Side-chain changes in a minibinder against mitochondrial inner membrane protease subunit 1

The starting design was a 63-residue minibinder of two helices joined by a loop, modelled with all three elements lying against mitochondrial inner membrane protease subunit 1 from stony corals (Scleractinia). All structures and outcomes described here were computed, and none was measured by experiment.

Target sequence: MTTRLVHKLLQGGCVTASACCVLNFIWEHVVELIVLSGPSMIPTFNLREDGDLVVTEHLSSYFRTIKKGDVVIVKSPEEPNNLICKRIAAMGGELIRTDTDGKDSFKIPKGHLWLLGDNFEYSKDSRDFGPVPYGLIRGRVCFKVWPVNEFGKVRNPFGDR

Starting design: SEEEEKEIIKELLKIHEKISYEIIKELILWAKKKGMSEETQKILRFVMQVLSVTFITLLFLLQ

Predicted structure:
Amino acid sequence: MTTRLVHKLLQGGCVTASACCVLNFIWEHVVELIVLSGPSMIPTFNLREDGDLVVTEHLSSYFRTIKKGDVVIVKSPEEPNNLICKRIAAMGGELIRTDTDGKDSFKIPKGHLWLLGDNFEYSKDSRDFGPVPYGLIRGRVCFKVWPVNEFGKVRNPFGDR
Amino acid sequence: SEEEEKEIIKELLKIHEKISYEIIKELILWAKKKGMSEETQKILRFVMQVLSVTFITLLFLLQ
Repeated sequence: MTTRLVHKLLQGGCVTASACCVLNFIWEHVVELIVLSGPSMIPTFNLREDGDLVVTEHLSSYFRTIKKGDVVIVKSPEEPNNLICKRIAAMGGELIRTDTDGKDSFKIPKGHLWLLGDNFEYSKDSRDFGPVPYGLIRGRVCFKVWPVNEFGKVRNPFGDR
Repeated sequence: SEEEEKEIIKELLKIHEKISYEIIKELILWAKKKGMSEETQKILRFVMQVLSVTFITLLFLLQ
């Protein structure tokens, strides 16, 4: 009886410790949950109310497979402790127009990305702070998981993976 | 009895699900007030880990 109880408690403790280790490894190297705030990605995120919960994955960043149209979490170039969520509008080496009549063009430096919010008029993005180095990318947003009735894959308008 | 213990654990799982839903709702409300930051993300990670570990432990005890 007593020996059996001790084994049960040890097994429970081992399961708890193992779950903690596995979850820490997953969140450090594989996926991350982030609560999105602000209006810059409406209607893709936060359409009805602020605070969509999303899954981001780190593997596309590690393997440099992030491409145009992906939604990314990036360390803010203006406030490094803050995170922002934007869509990749252009990749390094592409030309972008910097005004409405097209007289000015800017070639995005290699290793940089041009980020825009889906809510064009209410987004502070690369139009304000310029191209963003690839190294600031935290991960690619792949799923919206909260609210649970809005669960879904985040689509790339230029083609999914 | 073992059957009674399993029924208690099943009820605890139902309670955990309801409490987890409310905790996640409050956590999301709190996080949007704080904004998107690395510190906010760490707290989110911690709370979600606690809820997940509690769920896994309850499932183990149901065995």

On the binder's first helix, Tyr21, Ile24, Lys25 and Ile28 gathered around target Trp146. Binder Met36, in the loop, and nearby Glu38 made backbone hydrogen bonds to target Leu83 and Asn81, respectively. The second helix passed the target strand containing Leu33 to Val35, then followed a target helix from Glu28 back to Gln11. Each design was made from, and compared with, the best one so far, termed the incumbent.

Relative to the starting design, M36V with V53M was predicted to be worse. The design could not be placed reliably on the target, so its contacts were unknown. Binder Met36 had rested against target Leu36, Leu83 and Ile84, and binder Val53 against target Thr16, Ala19 and Cys20. Valine may have been too short for the first site, or methionine poorly suited to the second.

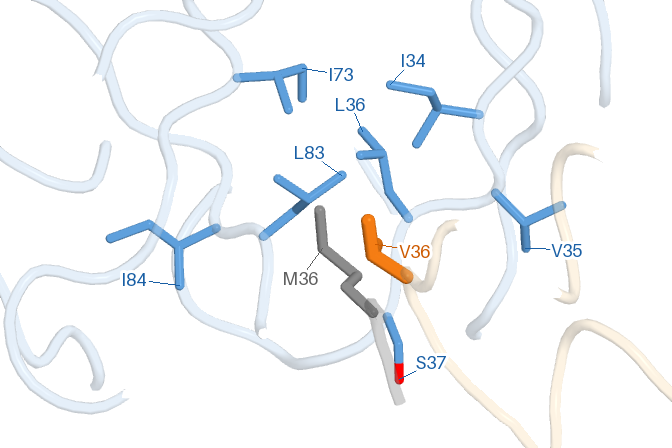
The M36V change near target Leu36, Leu83 and Ile84, with the old side chain gray, the new one orange and target residues blue. The close-ups each come from a single predicted structure, whose polar contacts are dashed; the text follows the consensus of the predictions, so the two can differ.

Engineered into the incumbent, E38M, R45M and V53E were predicted to loosen binding. No dependable binding mode emerged. The changes removed the charges that had paired binder Glu38 with target Lys75 and Arg138, and binder Arg45 with target Glu28. They also put a carboxylate at a largely nonpolar contact, and any of these could have been responsible.

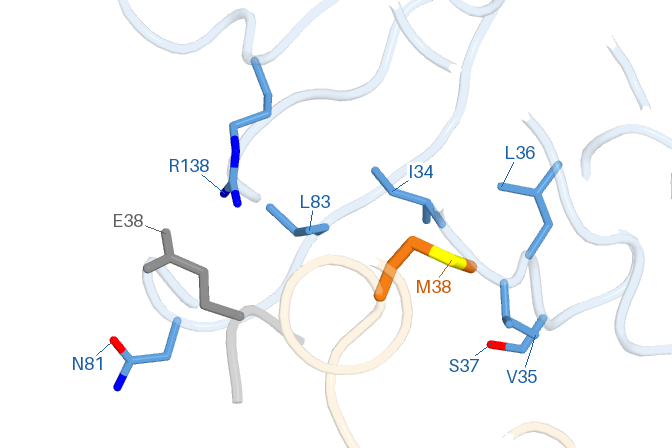
E38M, laid onto the earlier design's pose, near target Asn81, Leu83 and Arg138.

Incorporating K32R was predicted to boost affinity greatly, and this design became the incumbent. Binder Lys32 had simply leaned on target Asp50. Arginine formed a salt bridge with target Glu49, hydrogen-bonded to the Asp50 backbone and touched Gly51, probably because its broad guanidinium group can serve several acceptors at once. Elsewhere, binder Gln41 and Arg45 gained hydrogen bonds to target Leu33 and Asn24, respectively.

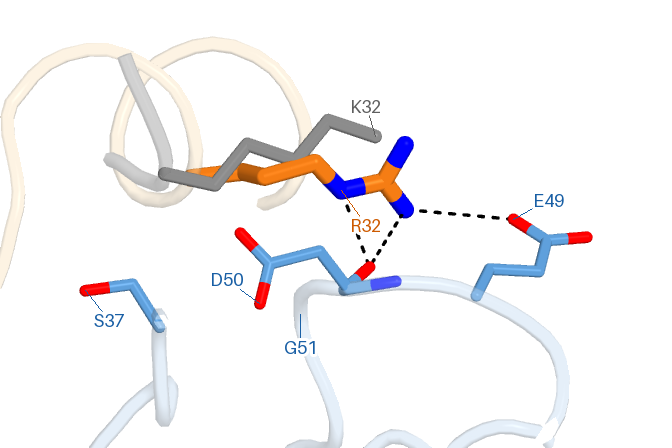
K32R beside target Glu49, Asp50 and Gly51.

The modelled interface after R45F, V53N and T57Q was plausibly far less stable, and its geometry was uncertain. Phenylalanine could not reproduce the polar bonds from binder Arg45 to target Asn24 and Glu28. Asparagine made binder position 53 polar, and the longer glutamine may have disturbed the hydrogen bond to target Thr16. Their separate costs were unresolved.

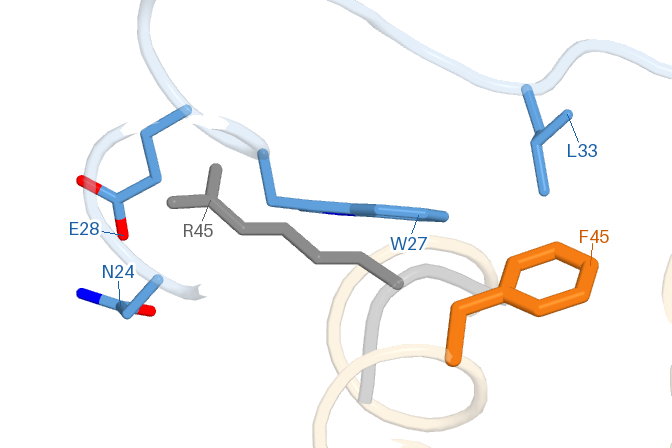
R45F beside target Asn24, Trp27 and Glu28.

Against the incumbent, the combination of E2Q, G35S and E38K was predicted to be far worse. Binder Glu2 and Gly35 had only grazed the target, whereas binder Glu38 had formed a salt bridge with target Arg138. Charge reversal beside that arginine was a likely cause, although losing a flexible loop glycine could also have mattered. No trustworthy placement was available to distinguish them.

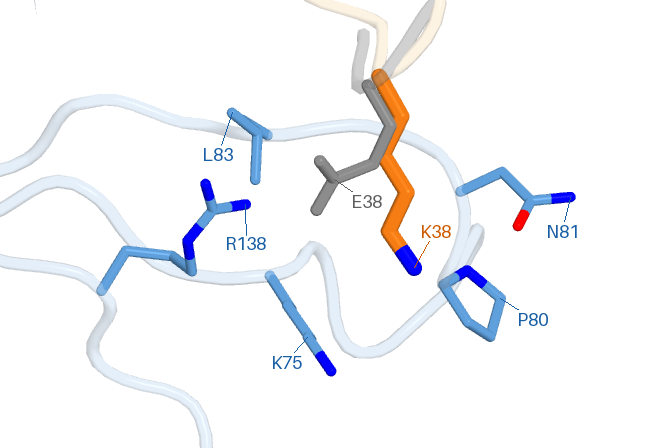
E38K near target Lys75, Asn81 and Arg138.

Introduced alone, M36L was predicted to preserve binding, and the incumbent was retained. Like methionine, the leucine lay against target Leu83 and Ile84 and kept the backbone hydrogen bond to Leu83. Its backbone also bonded to target Ser37, but binder Tyr21, Lys25 and Ile28 lost contact with target Trp146. The gains and losses may have cancelled.

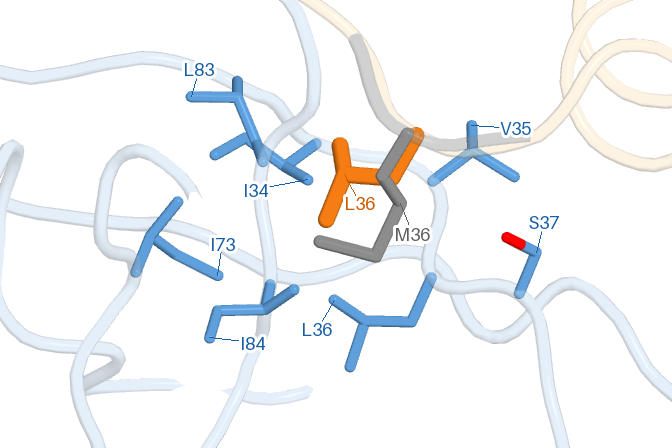
M36L among target Ile34, Ser37, Leu83 and Ile84.

Incorporating A31Y, R45M and I56F was expected to reduce affinity. Binder Tyr31 met target Val35 as alanine had. Binder Met45 still lay on target Trp27 but gave up the polar bonds to Asn24 and Glu28, while binder Phe56 did not maintain isoleucine's contact with target Ala19. Either loss could have outweighed methionine's new contacts with target Glu32 and Leu33.

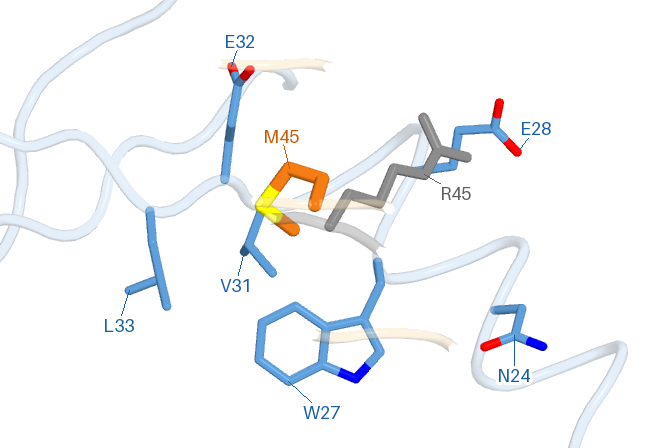
R45M near target Asn24, Trp27, Glu28 and Leu33.

After Q41K and I56W, the computed interface was plausibly much less stable. Binder Gln41 had hydrogen-bonded to target Glu32 and the Leu33 backbone, an arrangement that lysine might not reproduce. Tryptophan may have been too bulky where binder Ile56 met target Ala19. Both explanations remained tentative because the design found no well-defined position on the target.

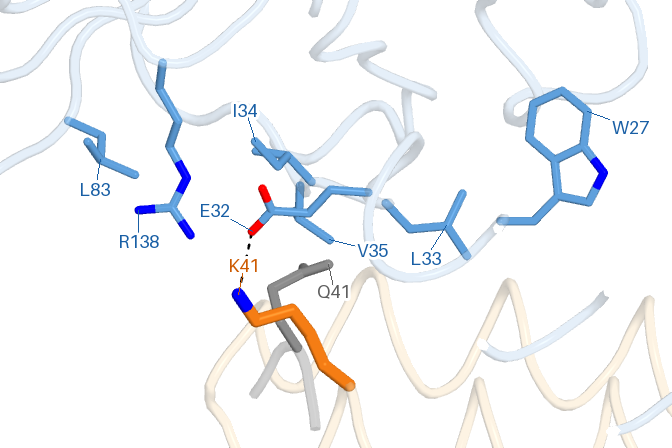
Q41K beside target Glu32, Leu33 and Ile34.

Compared with the incumbent, the design carrying L29K, R32A and L44V was predicted to be better, and all three changes were carried forward. Binder position 29 made no persistent target contact with either side chain. Binder Ala32 lost the salt bridge to target Glu49 but bonded through its backbone to target Ser37, and binder Val44 touched target Val35 where leucine had touched Trp27. Binder Ile28, Met36 and Glu38 gained contacts, while Gln41 and Arg45 lost hydrogen bonds. The smaller side chains may have let the binder settle differently, but no single change could be credited.

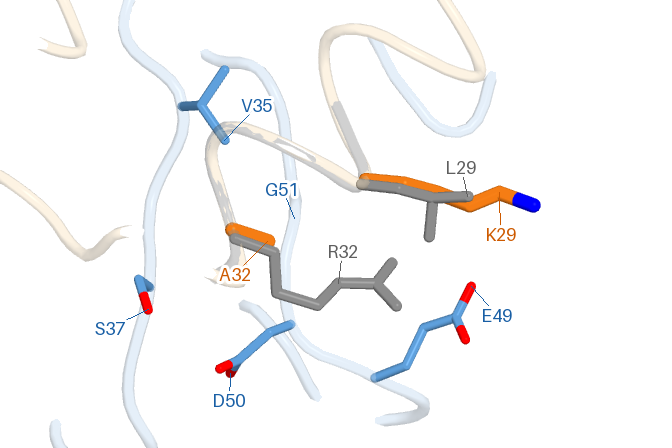
R32A and L29K with target Ser37, Glu49 and Asp50.

Engineered into the new incumbent, E5N and E38D were predicted to preserve binding and were not adopted. Binder Asp38 kept both the salt bridge to target Arg138 and the backbone bond to Asn81, suggesting that a shorter acid sufficed. Binder Asn5 lost the salt bridge to target Arg4 without an evident net penalty.

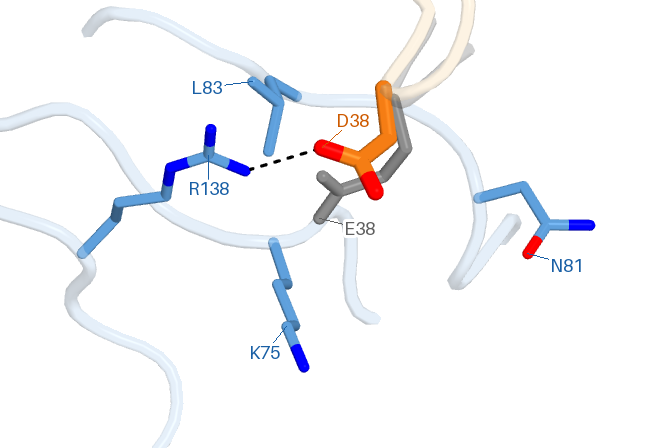
E38D near target Asn81, Leu83 and Arg138.

Incorporating T57V was not expected to alter affinity, so threonine stayed. Valine, which has nearly the same shape, replaced the hydrogen bond to target Thr16 with a nonpolar contact to the same residue. The binder's hydroxyl therefore appeared dispensable.

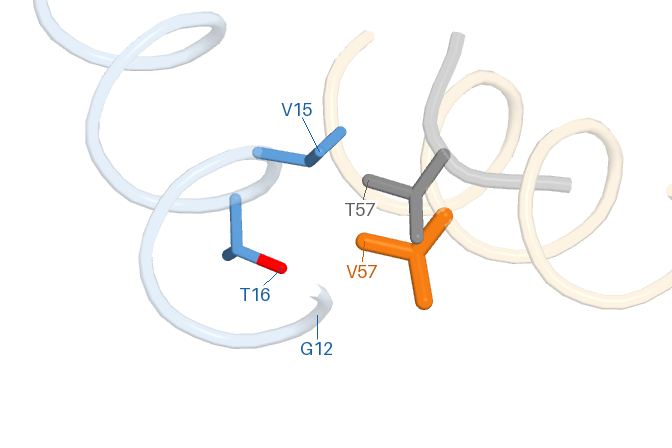
T57V beside target Gly12, Val15 and Thr16.

The modelled interface after S1G, E5R and A32I was plausibly less stable. Binder Ser1 had had little contact to lose, but Arg5 exchanged a salt bridge with target Arg4 for a position near the like-charged target Lys8. Binder Ile32 touched target Ser37, Asp50 and Gly51 without alanine's backbone hydrogen bond, and binder Ile28 parted from target Leu53. Repulsion, added bulk or both could have accounted for the decline.

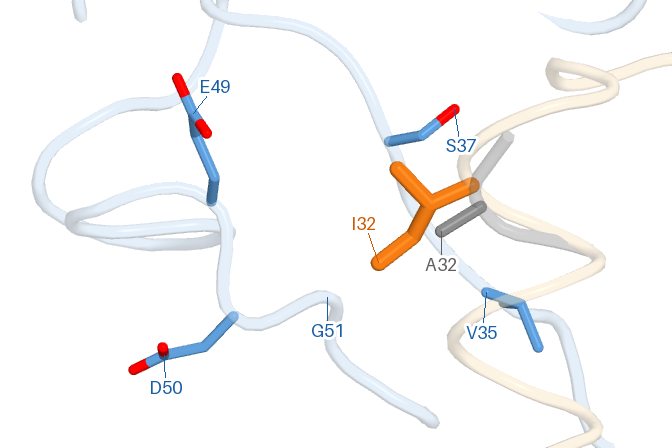
A32I beside target Ser37, Asp50 and Gly51.

Relative to the incumbent, I24T was predicted to be equivalent and was not kept. Threonine touched target Trp146 as isoleucine had, suggesting that a smaller, more polar branched residue was adequate there.

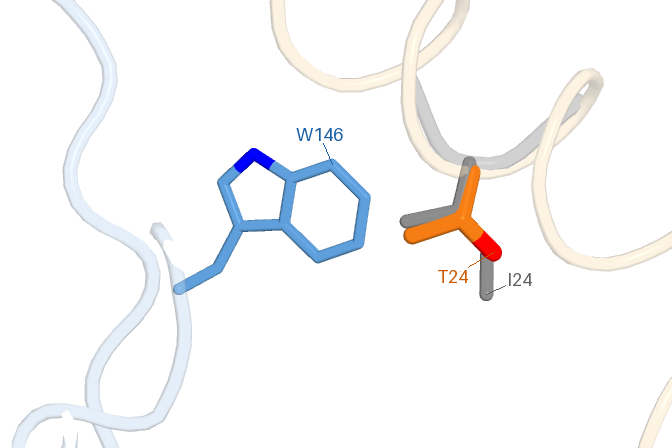
I24T next to target Trp146.

Introduced together, S1D, T57V and F60Y were predicted to preserve binding, leaving the incumbent in place. Binder Asp1 had no lasting target contact, and binder Val57 again met target Thr16. Binder Tyr60 kept phenylalanine's contact with target Val15 and also reached Gln11, with no apparent net benefit.

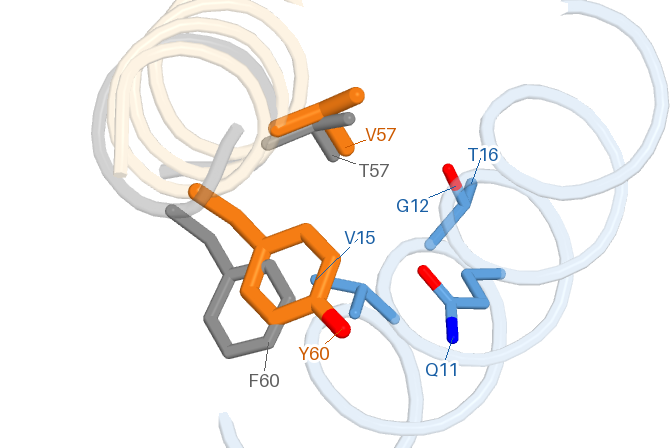
T57V and F60Y along target Gln11, Val15 and Thr16.

Incorporating S52I and V53L was predicted to boost affinity, and both changes entered the incumbent. Binder Ser52 had scarcely reached target Leu23, whereas isoleucine rested against it. Binder Leu53 kept valine's contacts with target Ala19 and Cys20 and traded Thr16 for Leu23, while binder Phe60 gained target Gly12. Together the larger aliphatic residues probably covered this nonpolar helical face more fully. Size and hydrophobicity at position 53 were no guarantee, however, since the earlier design containing V53M had fared worse.

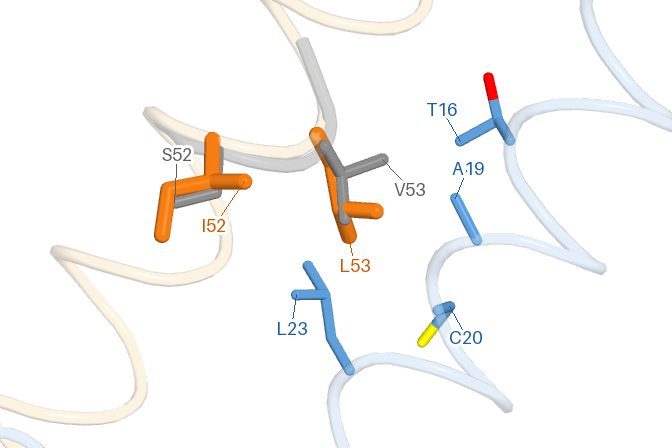
V53L and S52I against target Ala19, Cys20 and Leu23.

With E38D alone, the computed interface was plausibly as stable as before, and glutamate was retained. In this incumbent, binder Glu38 touched target Asn81 and Leu83 but lacked the salt bridge to Arg138. Aspartate restored the bridge and kept the backbone bond to Asn81 while giving up the packing, apparently an even exchange.

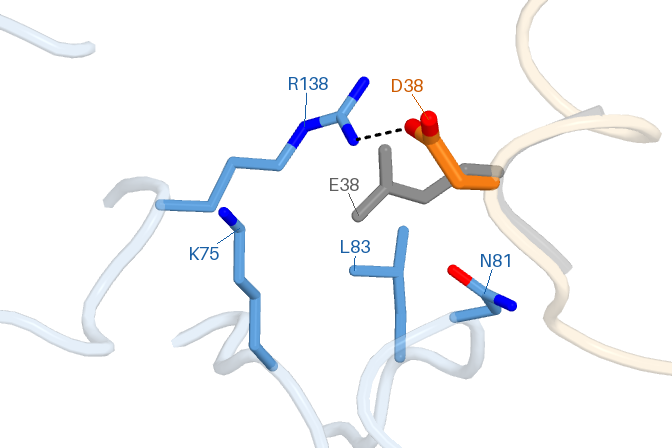
E38D with target Lys75, Asn81, Leu83 and Arg138.

Against the incumbent, the design with Y21L, Q49S and F60Q was predicted to be worse. Binder Leu21 lost tyrosine's contact with target Trp146. Binder Ser49 hydrogen-bonded to target Trp27, but neither it nor binder Arg45 retained a bond to target Asn24. Binder Gln60 touched only target Val15, losing Gln11 and Gly12. Reduced aromatic surface and a thinner polar network could both have contributed.

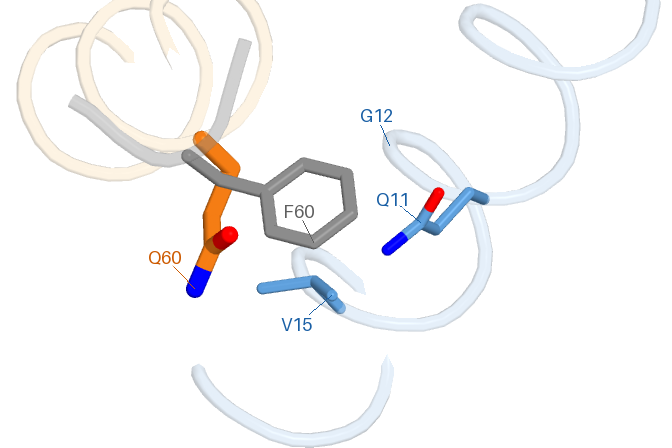
F60Q beside target Gln11, Gly12 and Val15.

The best design overall carried L29K, K32A, L44V, S52I and V53L relative to the start. It was predicted to be far better than the starting design, and its interface was modelled with confidence.

Final design: SEEEEKEIIKELLKIHEKISYEIIKELIKWAAKKGMSEETQKIVRFVMQVLILTFITLLFLLQ

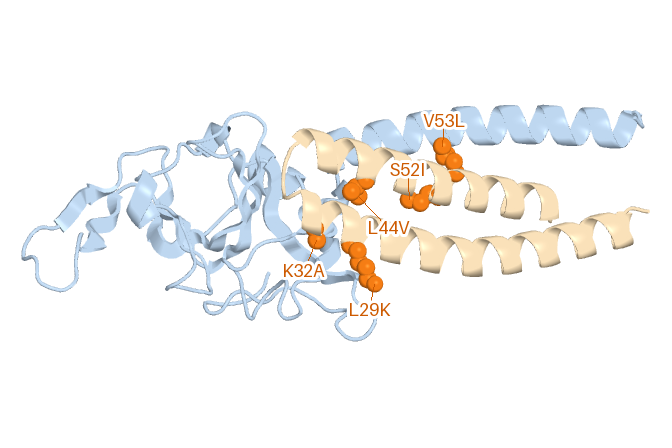
The final complex, with the target pale blue, the binder pale orange and side chains that differ from the start as orange spheres.

Overall, the predictions favored a nonpolar binder face along the target helix, with aliphatic residues at positions 52, 53 and 56 against target Ala19, Cys20 and Leu23, threonine or valine at 57, and an aromatic ring at 60. Beside that face, they favored keeping binder Arg45 and Gln49, which combined contact with target Trp27 and polar bonds to Asn24 and, for arginine, Glu28. Binder Tyr21, Ile24, Lys25 and Ile28 covered target Trp146, with threonine tolerated at 24.

In and around the binder's loop, the favored residues were methionine or leucine at 36, either acid at 38 and glutamine at 41. At 32, arginine far outperformed lysine, and alanine did better still in the company of Lys29 and Val44. The predictions disfavored designs that removed the charge at 38 or 45, made 53 polar, placed a bulky aromatic at 56, or introduced a positive charge at 5 or 41, although each of these cautions rested on designs with several simultaneous changes.